# Variants of an antibody Fv against ribosomal protein uL14

The target was large ribosomal subunit protein uL14: MSKRGRGGASGAKFRISLGLPVGAVMNCADNTGAKNLFVIAVSGIKGRLNRLPSAGVGDMFVASVKKGKPELRKKVLQAVVVRQRKQYRRIDGSSIYFEDNAGVIVNNKGEMKGSAITGPVTKECADLWPRIASNAGSIA

The starting Fv, numbered sequentially along each chain, was: VH: QVQLVQSGAEVKKPGASVKVSCKASGYTFTDYRIHWVRQAPGQGLEWMGFIQPGDGVTKYNEKFKGKATMTSDTSASTAYMELSSLRSDDTAVYYCARNLQMSLAMAYWGQGTTVTVSS VL: DIVMTQSPSTLSASVGDRVTITCKASQSVSSYLAWYQQKPGKAPKLLISDATTLQSGVPSRFSGSGSGTEFTLTISSLQPDDFATYFCQQEYDRPWTFGQGTKLEIK

In silico complex, binder last:
Amino acid sequence: MSKRGRGGASGAKFRISLGLPVGAVMNCADNTGAKNLFVIAVSGIKGRLNRLPSAGVGDMFVASVKKGKPELRKKVLQAVVVRQRKQYRRIDGSSIYFEDNAGVIVNNKGEMKGSAITGPVTKECADLWPRIASNAGSIA
Amino acid sequence: QVQLVQSGAEVKKPGASVKVSCKASGYTFTDYRIHWVRQAPGQGLEWMGFIQPGDGVTKYNEKFKGKATMTSDTSASTAYMELSSLRSDDTAVYYCARNLQMSLAMAYWGQGTTVTVSS
Amino acid sequence: DIVMTQSPSTLSASVGDRVTITCKASQSVSSYLAWYQQKPGKAPKLLISDATTLQSGVPSRFSGSGSGTEFTLTISSLQPDDFATYFCQQEYDRPWTFGQGTKLEIK
């Protein structure tokens, strides 16, 4: 694997099974004060006419916070999925799933609003998002 | 107000171990990492590693793997760093520190714990 | 490891002077750089985060600039309280390395 740049998403994403449709709620794994994230829309999805958009690990999505600090609730935010329960196949042929669905709040460049991530960050997410990788405690 | 209060100075002989504590208050302990930073006498600062009390994950600077072991007790809001097999060149001040919420910059520091290793 | 090199190592200046401390990174660290002040026997104090963001309670005479590989801490009008050692630290990639320090001596 060659070195990856920093800032926004880099490189092509391997296709995986998507576990988080519009309307899903996931945990917020960062320390911003948000407890959960609600998927409003999935960013960068092409060819989505007449299909419900879904997000998976490493996807950026438009979110709102349903539980958490008042200043974060009812705001429209950007976030990236760091874990998903839905099993997906990795590029090496193995399959993996996680115990929860989780995301972290980012700005439009993919830079985290928080300074810590609880629980593992998927390798797929870390490969696409250098600042999330830097803030990750573990990468699985 | 965020505070980090460290245990007192230690004088040890070579070969011994020492465990430094860092008691946190004024914030939700499990929401932030606790970093450990070393400063040898008359020298600069070195990042040693961190613990995330929220999930127990540790990361070490390769230089200190095998020397330092970082743990935490969430019920006491306290982080610990144990230094093993002490040598004279482990003599230093050891700080714990916490990040800002929005940056990896270390805004909150303990007062430091001087560990002196002398034969 | 990203090497952070500060210059000068020691700086002598008078009250009222404008002083500049430079920090160079061995590779780009984007804007992920912090500045600390440390007085003898005390813990470091964070002055600047993210290259330019002044921390609460830090006098406005302190400012930070730069991006990529070269960063500058400026004190616009030196005060007696500013006698200290200053460190930069990159926050870009682990291990999060510090510069070797700049000792500011006030005449």

All structures and binding changes described here were predicted by computation rather than measured.

## 1. Light-chain W96Y

Light-chain W96Y, when placed in the starting design, seemed strongly unfavorable to predicted binding. The CDR-L3 tryptophan had only grazed target S134, yet with tyrosine no reliable complex could be modelled. So slight a contact did not explain the loss, and the starting design remained the current lead.

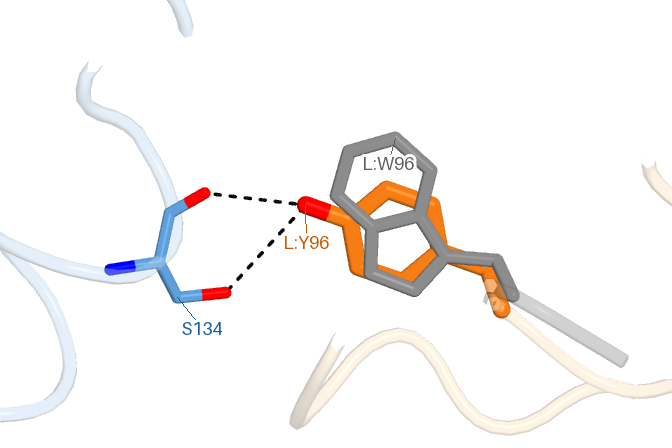
Light-chain W96Y is shown with the old side chain in gray, the new one in orange and target S134 in blue. Only one of the repeated predictions is pictured each time, with dashes for its possible hydrogen bonds; the text follows the consensus of the predictions, so the two can differ.

## 2. Heavy-chain Q101D

Introduced into the current lead, heavy-chain Q101D produced a large loss in predicted binding. This CDR-H3 glutamine had hydrogen-bonded to the backbone of target N31 and T32, while its own backbone held target S115. The variant could not be placed with confidence, perhaps because aspartate is shorter and lacks an amide donor.

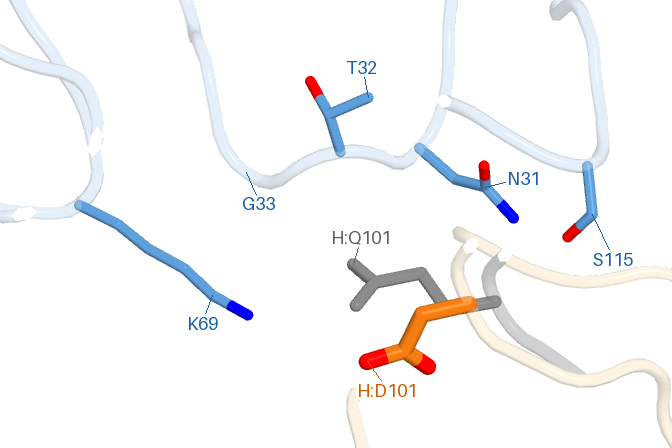
Heavy-chain Q101D with target N31, T32, G33, K69 and S115.

## 3. Heavy-chain R33Q

For heavy-chain R33Q, the verdict was a large predicted loss. The CDR-H1 arginine had rested against target N135 and hydrogen-bonded to the backbone of N135 and A136. Glutamine gave no dependable complex, suggesting that arginine's reach or charge mattered.

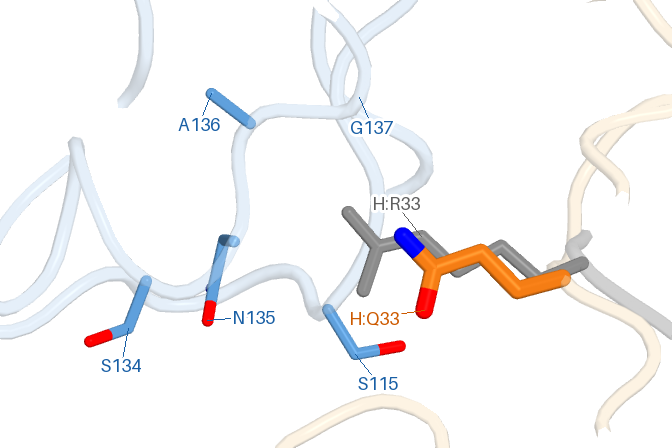
Heavy-chain R33Q with target S115 and S134 through G137.

## 4. Heavy-chain Y32F

In the current lead, heavy-chain Y32F appeared strongly favorable to predicted binding. The CDR-H1 tyrosine had packed against target N31, whereas phenylalanine only brushed N31 and S115. In CDR-H3, however, heavy-chain Q101 gained a hydrogen bond to target K69, and heavy-chain M102 and L104 settled against target T32 and S115, respectively.

Removing the hydroxyl may have let that loop seat better, outweighing the lost contacts of heavy-chain R33 with target A136 and heavy-chain V57 with target S138. The mutation was carried forward.

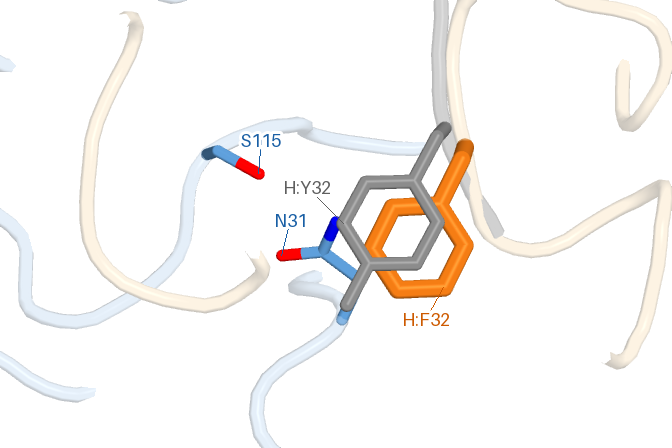
Heavy-chain Y32F with target N31 and S115.

## 5. Heavy-chain Q101D

Introduced into the new lead, heavy-chain Q101D caused a steep drop in computed binding. Aspartate kept the main-chain hydrogen bonds to target S115 but lost the side-chain contacts with target N31, T32 and K69. Although acidic, it formed no salt bridge with that lysine.

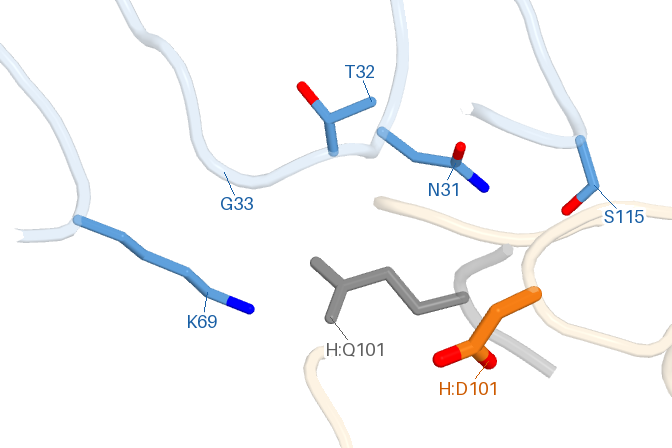
Heavy-chain Q101D beside target N31, T32, K69 and S115.

## 6. Heavy-chain M102D

The predicted verdict on heavy-chain M102D was neutral. Methionine had lain against target T32 and K113, while aspartate merely skimmed target M112 through S115. Heavy-chain Q101 lost its bonds to target T32 and K69, but heavy-chain R33 regained target A136, and light-chain Y92 exchanged a backbone bond to target R131 for one to S134. These shifts may have cancelled out, and the mutation was not kept.

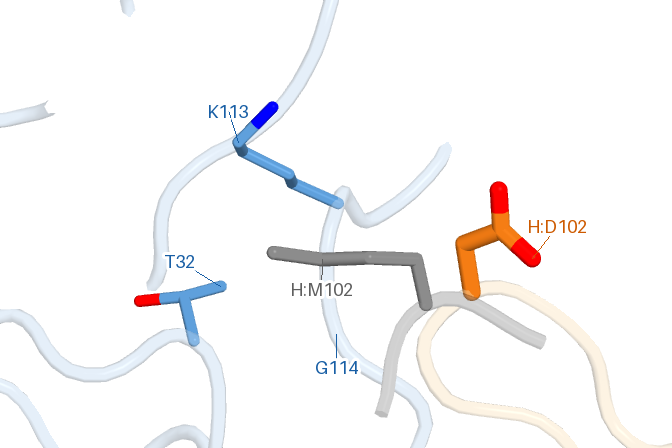
Heavy-chain M102D with target T32, K113 and G114.

## 7. Heavy-chain L104I

Heavy-chain L104I, placed in the current lead, looked highly unfavorable to modelled binding. Leucine had packed against target S115 and N135, but isoleucine scarcely reached N135. Heavy-chain N99 gained a hydrogen bond to target S115, while heavy-chain Q101 and M102 lost contacts with target K69 and T32, respectively. Branching closer to the backbone may have disturbed CDR-H3.

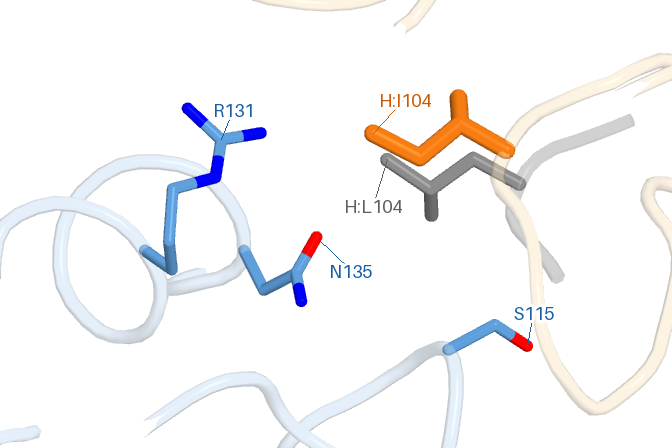
Heavy-chain L104I with target S115, R131 and N135.

## 8. Heavy-chain S103Y

Added to the current lead, heavy-chain S103Y sharply reduced predicted binding. Both residues made only glancing contact with target S115. Next door, heavy-chain Q101 lost its bonds to target T32 and K69, and heavy-chain M102 lifted off T32. The bulky ring probably displaced its neighbors, a cost that a new bond from light-chain Y92 to target S134 did not offset.

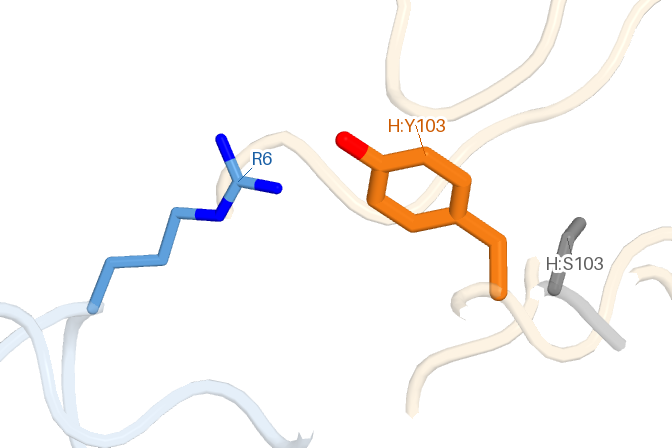
Heavy-chain S103Y with target R6.

## 9. Heavy-chain R33H

Heavy-chain R33H was assessed as a large loss in predicted binding. In the current lead, arginine lay against target A116 and hydrogen-bonded to the backbone of target N135. Histidine, like glutamine before it, yielded no trustworthy complex, consistent with a need for a long, positively charged donor.

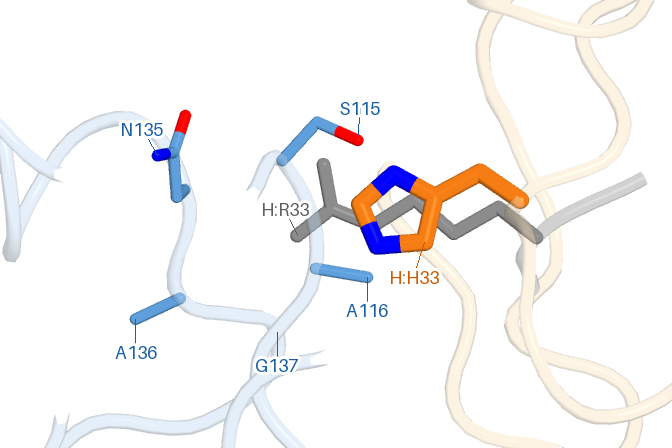
Heavy-chain R33H with target S115, A116 and N135 through G137.

## 10. Heavy-chain R33N and Q101R

Together in the current lead, heavy-chain R33N and Q101R seemed very unfavorable to computed binding. The original side chains had bonded to the target backbone, the arginine at N135 and the glutamine at N31 and T32. No convincing binding mode emerged without them. Earlier designs had shown both positions to be sensitive, so neither mutation could be singled out.

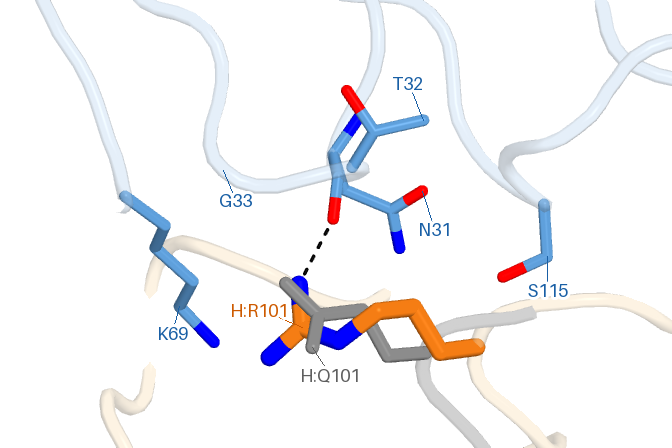
Heavy-chain Q101R with target N31, T32, G33, K69 and S115.

## 11. Heavy-chain D31S

Introduced into the current lead, heavy-chain D31S produced a loss in predicted binding. This CDR-H1 position bonded to target N31 through its backbone, and serine preserved that bond. The contacts therefore left the result unexplained, although aspartate's charge may have contributed at longer range.

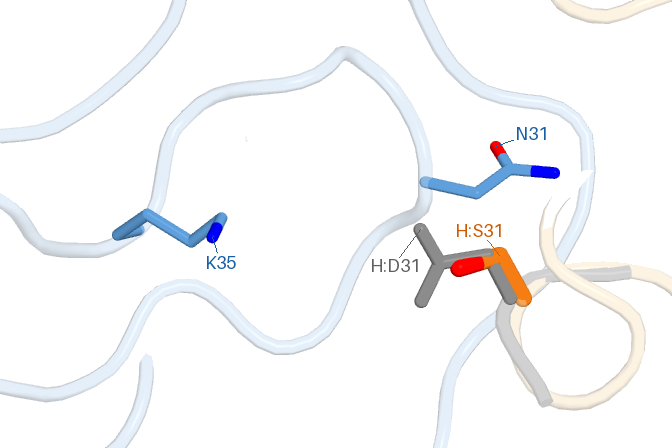
Heavy-chain D31S with target N31 and K35.

## 12. Heavy-chain F50M

For heavy-chain F50M, the computed verdict was a severe loss. The CDR-H2 phenylalanine had only lightly met target G137, but methionine left the complex without a reliable orientation. Direct contact could hardly account for this, so the rigid ring may have supported the surrounding binding loops.

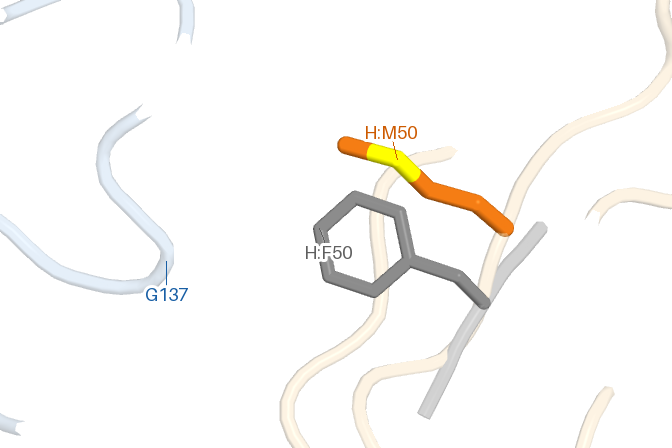
Heavy-chain F50M with target G137.

## 13. Heavy-chain K59Y and Q101S

Heavy-chain K59Y and Q101S, when placed in the current lead, appeared strongly unfavorable to predicted binding. The CDR-H2 lysine had packed against target G137 and bonded to its backbone, whereas tyrosine found no lasting partner. Serine kept the main-chain bonds to target S115 but lost glutamine's hold on target N31, T32 and K69.

Elsewhere, CDR-H3 packing on target T32 and S115 loosened, while heavy-chain R33 and F50 gained contacts along target N135 through G137. The loss could not be assigned to either mutation alone.

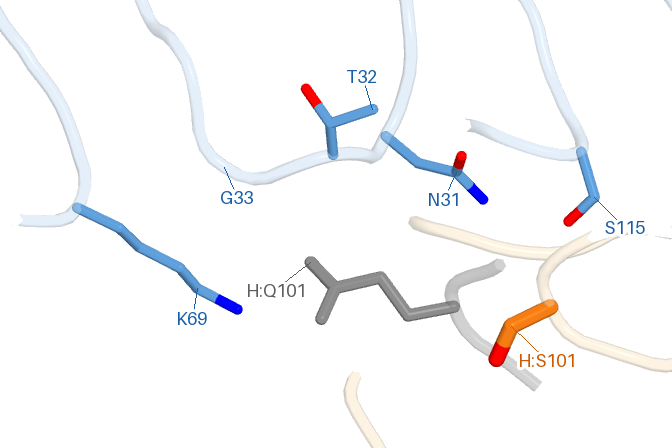
Heavy-chain Q101S with target N31, T32, G33, K69 and S115.

## 14. Light-chain Y32F

Introduced into the current lead, light-chain Y32F produced essentially no net change in predicted binding. The CDR-L1 tyrosine had hydrogen-bonded to target E111 and R131, and phenylalanine packed against both instead. Heavy-chain R33 and light-chain Y92 gained bonds to target N135 and S134, respectively, while heavy-chain D55 came away from target T118. The hydroxyl seemed dispensable, but the current lead kept its tyrosine.

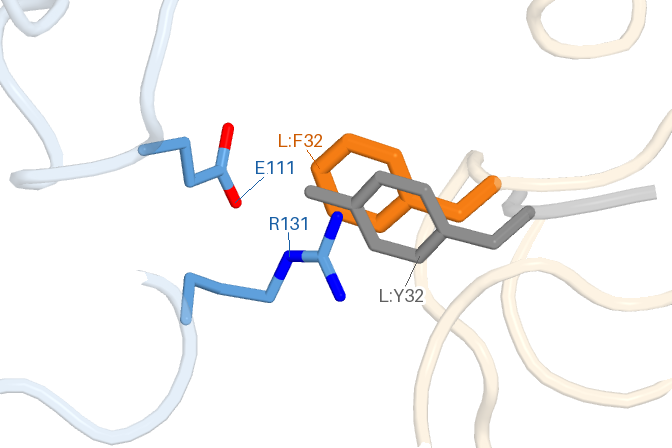
Light-chain Y32F with target E111 and R131.

## 15. Heavy-chain M102F

The verdict on heavy-chain M102F was a predicted gain. Like methionine, phenylalanine lay against target T32 and K113, and its flat ring may have covered their nonpolar portions better. Heavy-chain R33 added a hydrogen bond to target N135. Heavy-chain Q101 lost its bond to target K69, which thus seemed inessential. This design became the current lead.

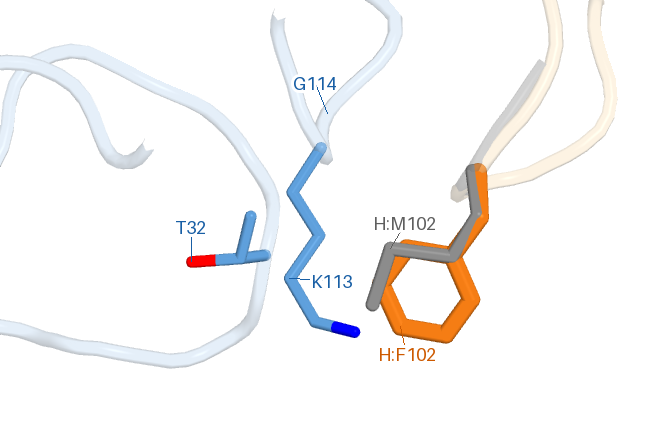
Heavy-chain M102F with target T32, K113 and G114.

## 16. Heavy-chain Q101D

Placed in this updated lead, heavy-chain Q101D again seemed highly unfavorable to modelled binding. The main-chain bonds to target S115 survived, while those from the side chain to target N31 and T32 disappeared. Heavy-chain R33 and L104 also lost contacts, although CDR-L3 gained backbone bonds to target R131 and S134. Failure in each background pointed to the glutamine amide as an anchor.

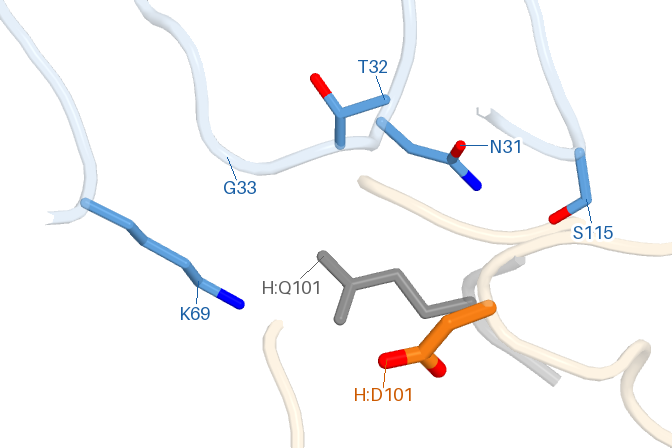
Heavy-chain Q101D alongside target N31, T32, K69 and S115.

## 17. Heavy-chain L104K and light-chain W96Y

Introduced together into the current lead, heavy-chain L104K and light-chain W96Y produced a gain in predicted binding. Lysine gave up leucine's packing on target S115 and sat near target R131, normally a repulsive pairing. Tyrosine, like tryptophan, only grazed target S134. Heavy-chain K59 gained packing on target G137 and light-chain Y92 bonded to target S134, while light-chain Y32 lost its packing on target R131.

These contacts did not readily explain the gain. Light-chain W96Y alone had fared very poorly in the starting design, so its effect may have depended on context. Neither mutation could be credited separately, and both were kept.

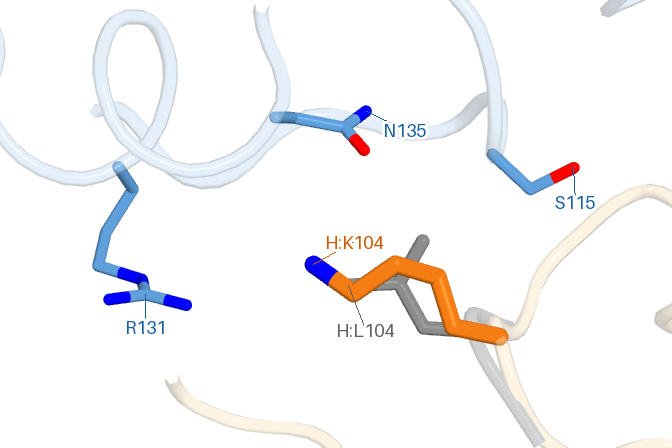
Heavy-chain L104K with target S115, R131 and N135.

## What the predictions favored

Design 17 was the best overall, with far better predicted binding than the start and a confidently modelled interface. It carried heavy-chain Y32F, M102F and L104K together with light-chain W96Y: VH: QVQLVQSGAEVKKPGASVKVSCKASGYTFTDFRIHWVRQAPGQGLEWMGFIQPGDGVTKYNEKFKGKATMTSDTSASTAYMELSSLRSDDTAVYYCARNLQFSKAMAYWGQGTTVTVSS VL: DIVMTQSPSTLSASVGDRVTITCKASQSVSSYLAWYQQKPGKAPKLLISDATTLQSGVPSRFSGSGSGTEFTLTISSLQPDDFATYFCQQEYDRPYTFGQGTKLEIK

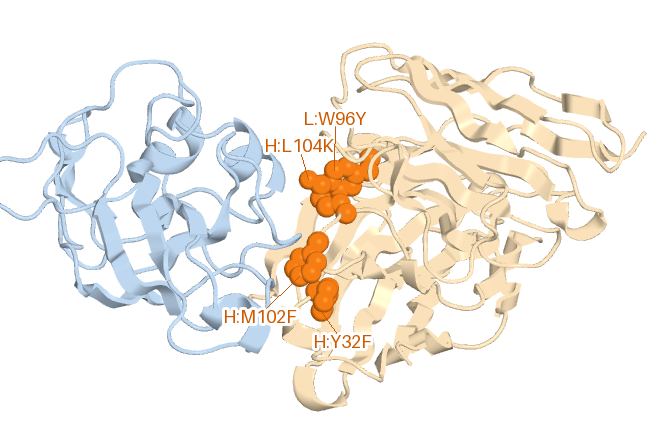
The final complex, with the target in pale blue, the binder in pale orange and side chains that differ from the start as orange spheres.

The predictions favored long hydrogen-bond donors that reached the target's exposed backbone, above all heavy-chain Q101 at target N31 and T32, and heavy-chain R33 at target N135. Heavy-chain Q52, D55 and K59 added polar contacts with the backbone of target I117, G119 and G137. Light-chain Y92, D93 and R94 engaged the region of target R131 and S134, with the aspartate forming a salt bridge to R131.

Around these anchors, the models preferred phenylalanine at heavy-chain positions 32, 50 and 102 and aspartate at heavy-chain 31, while light-chain 32 accepted tyrosine or phenylalanine. Heavy-chain K104 and light-chain Y96 were supported only as a pair. On the heavy chain, the predictions argued against shortening R33, replacing Q101, or placing a bulky ring at 103 or isoleucine at 104.